# Tuning a helical minibinder against an archaeal VapC endonuclease

The target was the tRNA(fMet)-specific endonuclease VapC from Archaea: MIRMVEVLVDTSFIIAMANIPIKGMDRLEVKLGRVEFLIPDVVVKELERIAIDAGVKRAREARAALQLIYDARFRSKARMIDITKVSDTEGKSAKEGKVGSKVDDLIVGYAESAGCYVATLDREMIRRLRGRCAGIITLQDDTLTIA

The starting design was a 74-residue minibinder: YLDYEEFVELVKKRVEKIKERGNEEAYEKAEKAFEEFKEAKKNGLDEEEFRNAKHEFITILFEIAEELEEEEEN

Modelled complex:
Amino acid sequence: MIRMVEVLVDTSFIIAMANIPIKGMDRLEVKLGRVEFLIPDVVVKELERIAIDAGVKRAREARAALQLIYDARFRSKARMIDITKVSDTEGKSAKEGKVGSKVDDLIVGYAESAGCYVATLDREMIRRLRGRCAGIITLQDDTLTIA
Amino acid sequence: YLDYEEFVELVKKRVEKIKERGNEEAYEKAEKAFEEFKEAKKNGLDEEEFRNAKHEFITILFEIAEELEEEEEN
């Protein structure tokens, strides 16, 4: 009856989910089906690094994202995945990239291979993903939109 | 998730930065928390317990960093 839709999240999106009262989930699920968030382990690792090593404002935001990820209500709609096992030709430069670039390359590679949705606020990520995944979910102000 | 070695390496750098600030109370608080974290891991933690221990320690480090930044941003 209800379709299930897998949505891969990047660091920008999970931080926004934890720090902004997001609107539009019901409307989005009417259009797409029931959303299951896929949280890459590399994104969680990046959040841990930010929480320890960044300035207070950025660290606070990352801590909130980690708290969300550990929240039982959120975990009922989400699962952790390892996107580093996708080693195909699409990500041939990922190992040479900078730290942030490496995570972005892994996300693009996984989404293209799996054909899932990607949730991101990063305009460059949206540009890279267009036409290469099932679709792109982003925010316009505090409201979920399909890009 | 950061593994134990990755986490300890990053935390050592952060604790050294706190020490360099010259706030002895902040440094002692950070070192105590770090020793407690290492002792807990030494006594054995399953995967969930390890994640919770990291989260607890990150919280302490954040609180210390927030207090230190407020002292400078007056």
């Amino acid at each position: 009856m209800i379709r299930m839709v897998e949505v891969l999240v990047d660091t920008s999106f999970i931080i926004a989910m934890a720090n902004i009262p997001i609107k539009g989930m019901d409307r989005l699920e009417v259009k797409l089906g029931r959303v299951e968030f896929l949280i890459p382990d590399v994104v969680v690792k990046e959040l841990e690094r930010i929480a320890i090593d960044a300035g207070v404002k950025r660290a606070r935001e990352a801590r909130a994202a980690l708290q969300l990820i550990y929240d039982a209500r959120f975990r009922s709609k989400a699962r952790m995945i390892d996107i580093t096992k996708v080693s195909d030709t699409e990500g041939k430069s990922a190992k040479e990239g900078k730290v942030g670039s490496k995570v972005d390359d892994l996300i693009v590679g996984y989404a293209e291979s799996a054909g899932c949705y990607v949730a991101t606020l990063d305009r460059e990520m949206i540009r890279r993903l267009r036409g290469r995944c099932a679709g792109i979910i982003t925010l316009q102000d505090d409201t979920l939109t399909i890009a | 998730y950061l593994d134990y070695e990755e986490f300890v390496e990053l935390v050592k750098k952060r604790v050294e930065k706190i020490k360099e600030r010259g706030n002895e109370e902040a440094y002692e608080k950070a070192e105590k928390a770090f020793e407690e974290f290492k002792e807990a891991k030494k006594n054995g933690l399953d995967e969930e317990e390890f994640r919770n221990a990291k989260h607890e320690f990150i919280t302490i480090l954040f609180e210390i960093a927030e207090e230190l930044e407020e002292e400078e941003e007056n």

The site was a mainly helical face of VapC, running from Asp41 to Tyr70. It combined hydrophobic residues such as Ile52 and Val56 with charged ones, including Lys45, Glu48, Asp53, Arg60 and Arg63. The binder covered it with its N-terminal loop and helices 1 and 3. All structures and binding outcomes here came from computation, not from measurement. Each candidate was made from the current lead and compared with it.

## The helices behind the contact surface

The first candidate carried Ala33Gly in binder helix 2, and it ranked better than the starting design. Neither alanine nor glycine made a lasting contact with VapC, so the interface offered no explanation. Glycine usually destabilizes a helix, which makes this a poor result to generalize from. The candidate became the current lead.

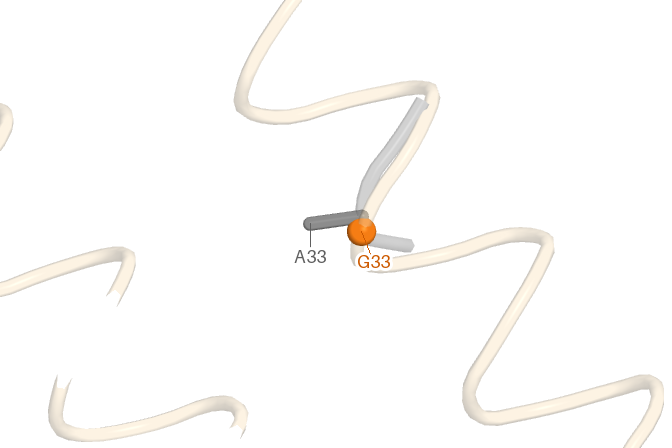
Ala33Gly, with the old side chain in gray and the new residue in orange; target residues, blue in the close-ups, are too distant to appear here. Here and below, any dashes link polar atoms that lie close in one sampled model; the text follows the consensus of the predictions, so the two can differ.

Leu61Ala, in helix 3, ranked far worse and was dropped. The leucine had only grazed target Ile52, yet with alanine there the binder could no longer be placed on VapC with confidence. One plausible reading is that Leu61 supported the binder's own core, and that shortening it left the contact helices poorly braced. A residue can matter a great deal while making little direct contact.

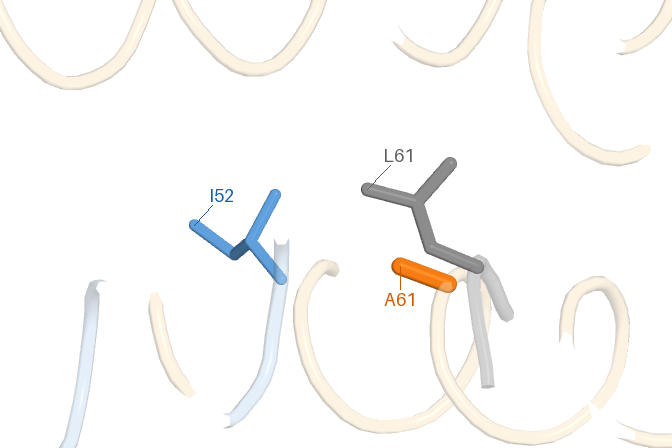
Leu61Ala, shown with target Ile52.

## The N-terminal loop

With Leu2Lys, predicted binding was weaker. Binder Leu2 had rested against target Lys45 and Glu48 and made a backbone hydrogen bond to Glu48, whereas the lysine kept no stable contact. Next door, binder Tyr1 lost its backbone hydrogen bond to target Asp41 and its contacts with Val44 and Met80.

Binder Asp3 did gain a salt bridge to target Lys45, and Ile58 reached Glu48, but that was not enough. The leucine had probably anchored the loop by lying on the nonpolar stems of those charged side chains, so it stayed.

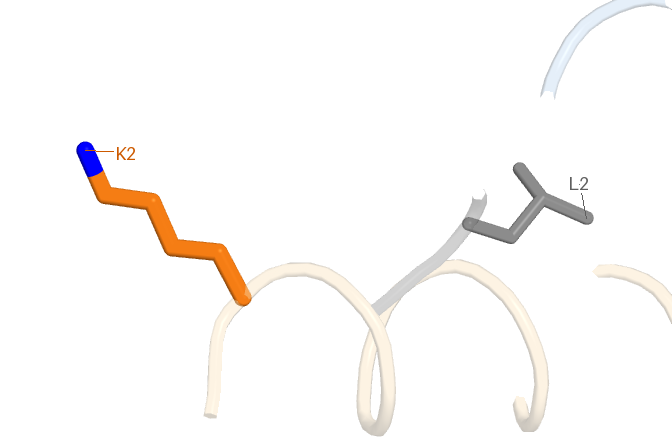
Leu2Lys, with the old binder superimposed on the new pose and no target residue near enough to draw.

Tyr1Met was a predicted gain. The tyrosine had touched target Val44, Tyr70 and Met80, in addition to its backbone hydrogen bond to Asp41. Methionine kept only that bond and the Val44 contact, and binder His55 also lost touch with target Tyr70. A shorter set of contacts does not explain an improvement, though it suggests that the aromatic ring was dispensable. Met1 was carried forward in the current lead.

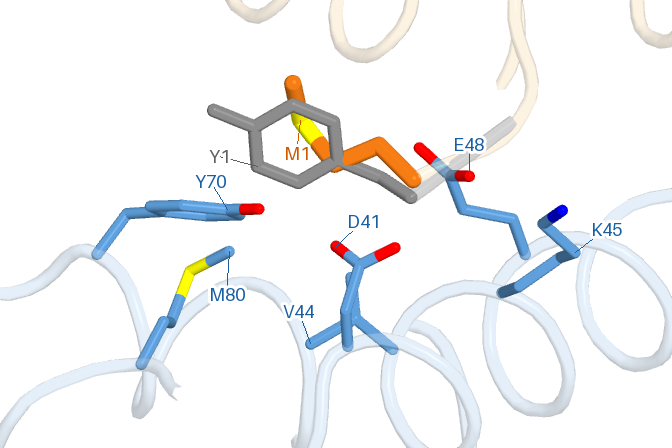
Tyr1Met, surrounded by target Asp41, Val44, Lys45, Glu48, Tyr70 and Met80.

The next candidate, Leu2Trp, had much lower predicted affinity. In the current lead, the leucine lay across target Lys45, Glu48 and Arg49, with its backbone bonded to Glu48. Tryptophan retained only Lys45. Binder Met1 lost its hydrogen bond to Asp41, and farther away, Ile58 lost its contact with target Arg63 and Thr59 its hydrogen bond to that residue.

New contacts formed from binder Arg51, Lys54 and His55 to target Met80, Glu48 and Tyr70, respectively. Together these shifts suggest that the bulky indole could not sit where leucine had, and that the binder moved as a result. Hydrophobicity alone was evidently insufficient, and Leu2 was retained.

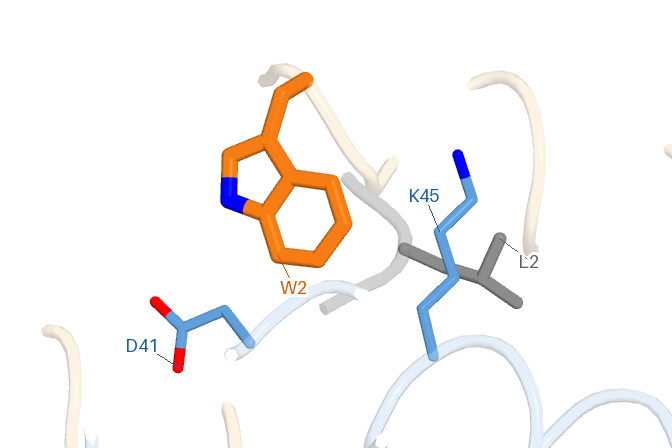
Leu2Trp beside target Asp41 and Lys45, with the old binder overlaid on the new pose.

## Helices 1 and 3 near target Ile52 and Arg63

Arg14Ile, in helix 1, was predicted to diminish binding sharply. The local contacts gave little warning: arginine had leaned on target Ile52, and isoleucine touched both Ile52 and Asp53. Binder Met1 also made a backbone-to-backbone hydrogen bond with target Asp41, and Lys54 settled against Glu48.

On helix 3, however, binder Thr59 lost both its hydrogen bond and its packing with target Arg63. The short, branched isoleucine may have altered how the helices sat, or the positive charge may have been useful near acidic Asp53. The contacts could not distinguish these ideas. Arg14 stayed.

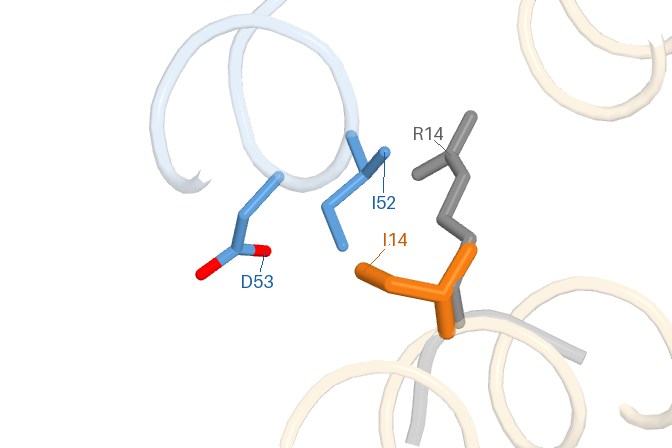
Arg14Ile, next to target Ile52 and Asp53.

Thr59Asp, in helix 3, was predicted to boost binding. Threonine had lain against target Arg63 and hydrogen bonded to it, and aspartate replaced this with a salt bridge. A carboxylate complements the arginine's guanidinium group in both charge and hydrogen bonding, which probably accounts for the gain. Binder His55 also picked up a hydrogen bond to target Glu48 and regained Tyr70. This candidate took over as the current lead.

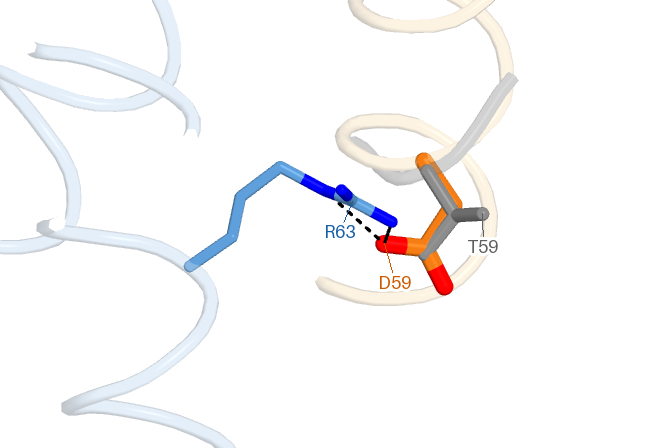
Thr59Asp, shown with target Arg63.

## The loop at target Lys45 and Glu48

Leu2Gln ranked worse and was set aside. Glutamine held none of the leucine's contacts with target Lys45 and Glu48, including the backbone hydrogen bond. Binder Met1 came away from Asp41 and Val44, Ile58 traded target Arg63 for Glu48, and binder Asp3 ended up near the like charge of Glu48.

A charged, a bulky aromatic and a neutral polar replacement had now each broken the backbone hydrogen bonds of both binder positions 1 and 2. The likeliest inference is that a medium-sized aliphatic side chain held this backbone in position.

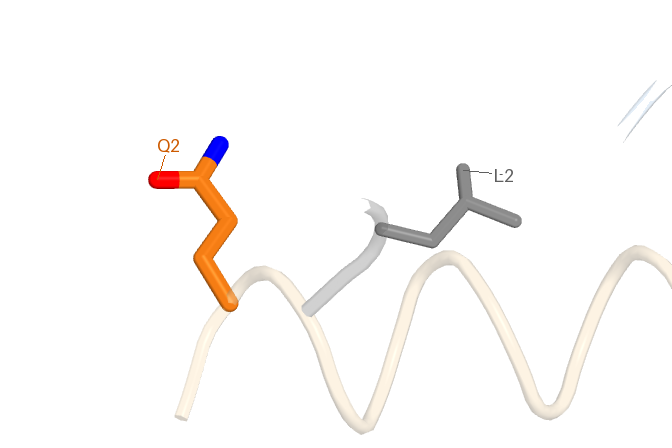
Leu2Gln, with the old binder placed on the new pose; no target residue lies within drawing range.

## The helix faces along the site

For Leu10Val, in helix 1, predicted affinity was higher. Leucine had contacted target Arg49 and Ile52, while valine touched only Ile52. Neighboring binder Val11 now reached Ile52 as well, although Met1 lost target Val44. The smaller side chain may have let helix 1 close more snugly around that isoleucine. Val10 joined Gly33, Met1 and Asp59 in the current lead.

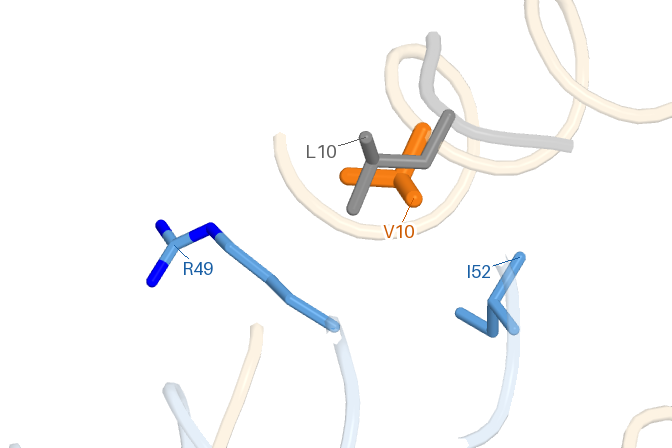
Leu10Val, alongside target Arg49 and Ile52.

His55Arg, in helix 3, ranked about the same as the current lead. Histidine had hydrogen bonded to target Glu48 and nestled against Leu66 and Tyr70. Arginine made no persistent contact, even though it could in principle have paired with Glu48. The histidine's contacts therefore seemed to contribute less than their appearance suggested. The change was not adopted.

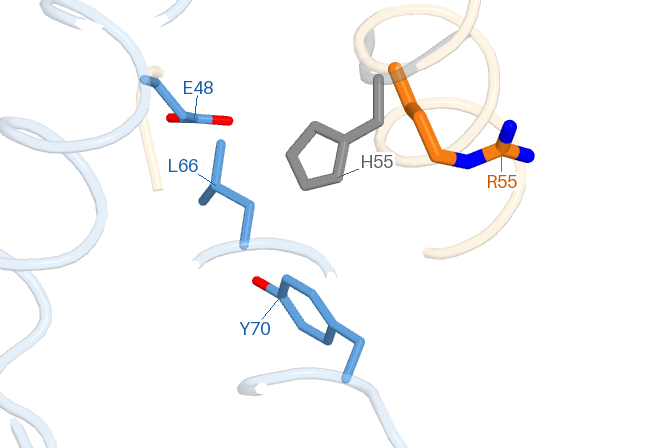
His55Arg, with target Glu48, Leu66 and Tyr70.

## The chain ends

Asn74Gln left predicted binding essentially unchanged. At the binder's C-terminus, neither amide side chain engaged VapC in a stable way, so an extra methylene had little to affect. Asn74 remained.

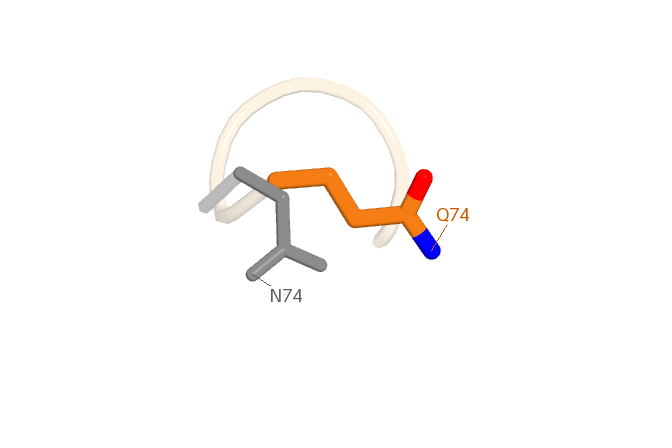
Asn74Gln, with no target residue close enough to show.

At the other end, Met1Asp was also neutral in the predictions. By then, methionine contributed only its backbone hydrogen bond to target Asp41. Aspartate preserved that bond, touched Val44 and hydrogen bonded to Tyr70, but it also brought a negative charge close to Asp41 and Glu48. The new contacts and the repulsion may have cancelled out. Met1 was kept, and the backbone bond stood out as the feature common to all three residues tried here.

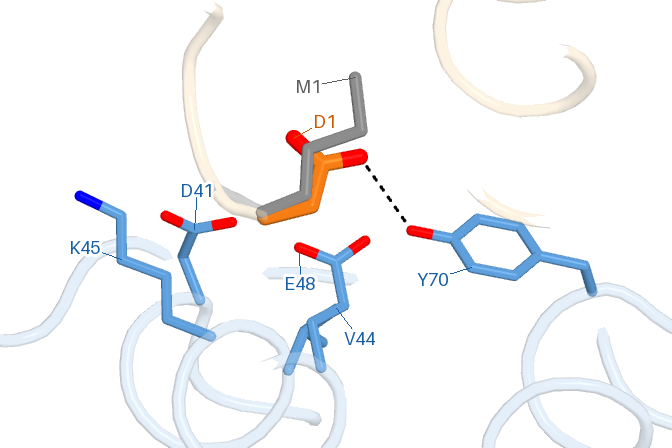
Met1Asp, among target Asp41, Val44, Lys45, Glu48 and Tyr70.

## Helix 3 and the outside of helix 1

Ile58Met produced no clear predicted gain or loss. Isoleucine had sat among target Ala51, Ile52 and Arg63, and the more flexible methionine kept Ile52 while exchanging the others for Glu48. Binder Glu6 gained packing with target Lys45, and His55 lost its Glu48 hydrogen bond and its Leu66 contact. Either hydrophobic side chain seemed able to cover Ile52, and the current lead kept Ile58.

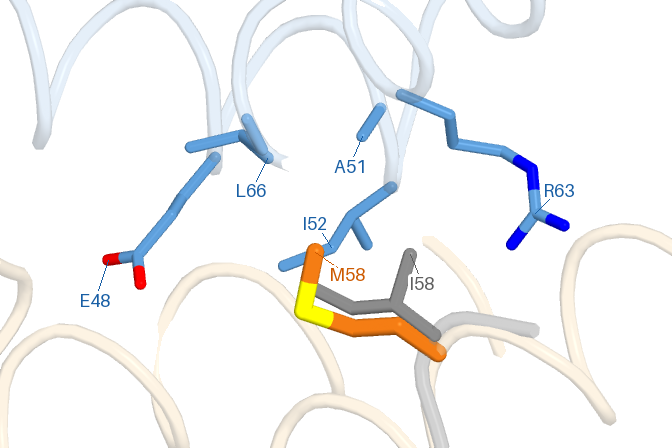
Ile58Met, shown with target Glu48, Ala51, Ile52, Arg63 and Leu66.

Predicted affinity held steady with Lys12Asp in helix 1. This reversed a charge, but neither residue had a consistent partner on VapC. Charge probably mattered little at a position outside the interface, and the change was not taken forward.

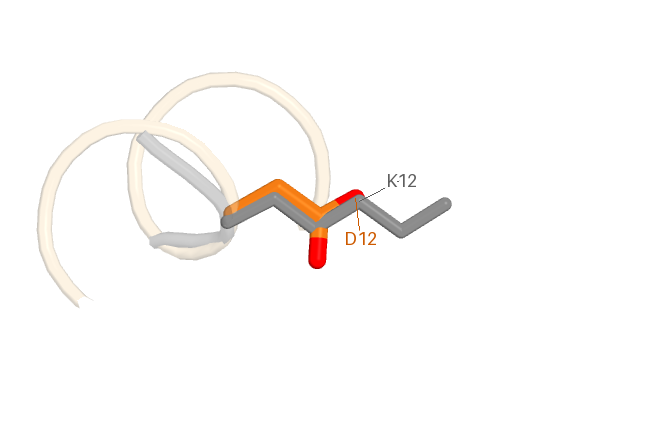
Lys12Asp, too far from the target for any of its residues to be drawn.

## The patch around target Val56

Glu69Phe, late in helix 3, ranked level with the current lead. Glutamate had rested on target Val56, while the phenylalanine only brushed it, so the ring found little hydrophobic surface to use. Elsewhere, binder Arg14 gained hydrogen bonds to the backbone of target Ile52 and Ala54, and binder Glu70 formed a salt bridge with Arg60. These brought no net predicted benefit, and Glu69 stayed.

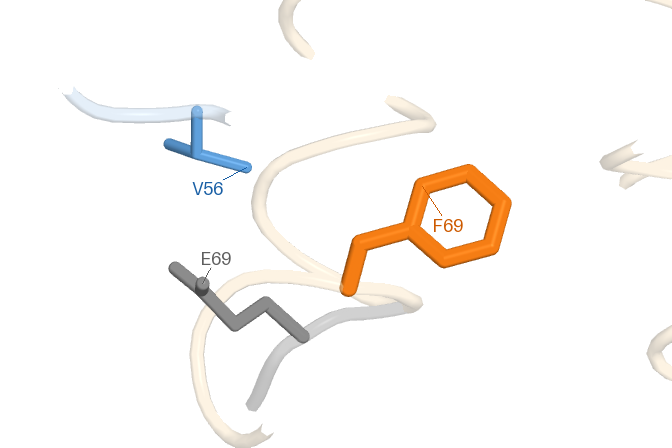
Glu69Phe, beside target Val56.

Phe62Val likewise made little difference to predicted binding. The ring had spread over target Val56, Ala59, Arg60 and Arg63, whereas valine made only glancing contact with Ala51, Ala59 and Arg60. Binder Lys17 gained packing with target Asp53, His55 reached Arg63, and Ile58 shifted from Arg63 to Glu48. These adjustments may have offset the missing ring, but they did not clearly explain the tolerance. Phe62 was retained.

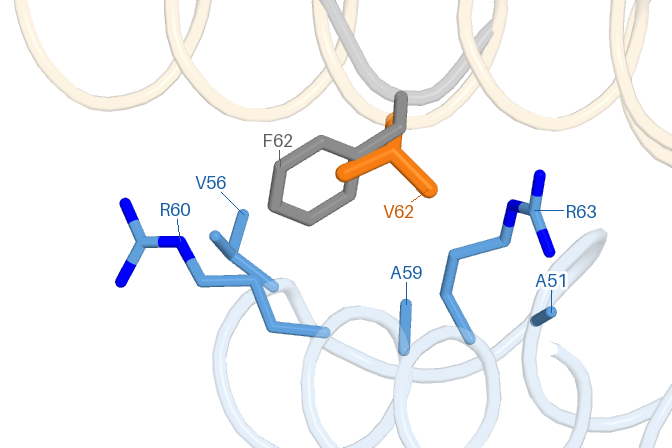
Phe62Val, with target Ala51, Val56, Ala59, Arg60 and Arg63.

## The complete interface

The best design overall was the Leu10Val candidate, which also carried Ala33Gly, Tyr1Met and Thr59Asp. It ranked far better than the starting design, and its interface was predicted with confidence.

Its sequence was: MLDYEEFVEVVKKRVEKIKERGNEEAYEKAEKGFEEFKEAKKNGLDEEEFRNAKHEFIDILFEIAEELEEEEEN

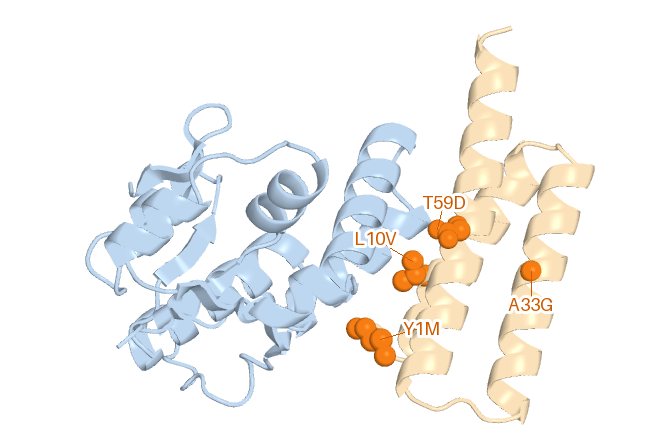
The whole final complex, with VapC in pale blue, the binder in pale orange and side chains that differ from the start as orange spheres.

The predictions favored a binder that surrounded target Ile52 with nonpolar surface, supplied here by Phe7, Val10, Val11, Ile58 and the stem of Arg14. Valine was preferred to leucine at position 10, and position 58 accepted isoleucine or methionine. In the loop, they favored leucine at position 2 and methionine over tyrosine at position 1, with backbone hydrogen bonds to target Glu48 and Asp41.

They also favored aspartate at binder position 59, opposite target Arg63. Further salt bridges joined binder Glu6, Lys17, Lys54 and Glu66 to target Lys45, Asp53, Glu48 and Arg60, respectively, although those positions were never varied. Binder positions 12, 55, 62, 69 and 74 each tolerated the one change tried.

The changes to avoid, by these predictions, were polar, charged or bulky residues at position 2, isoleucine in place of Arg14, and shortening Leu61 to alanine.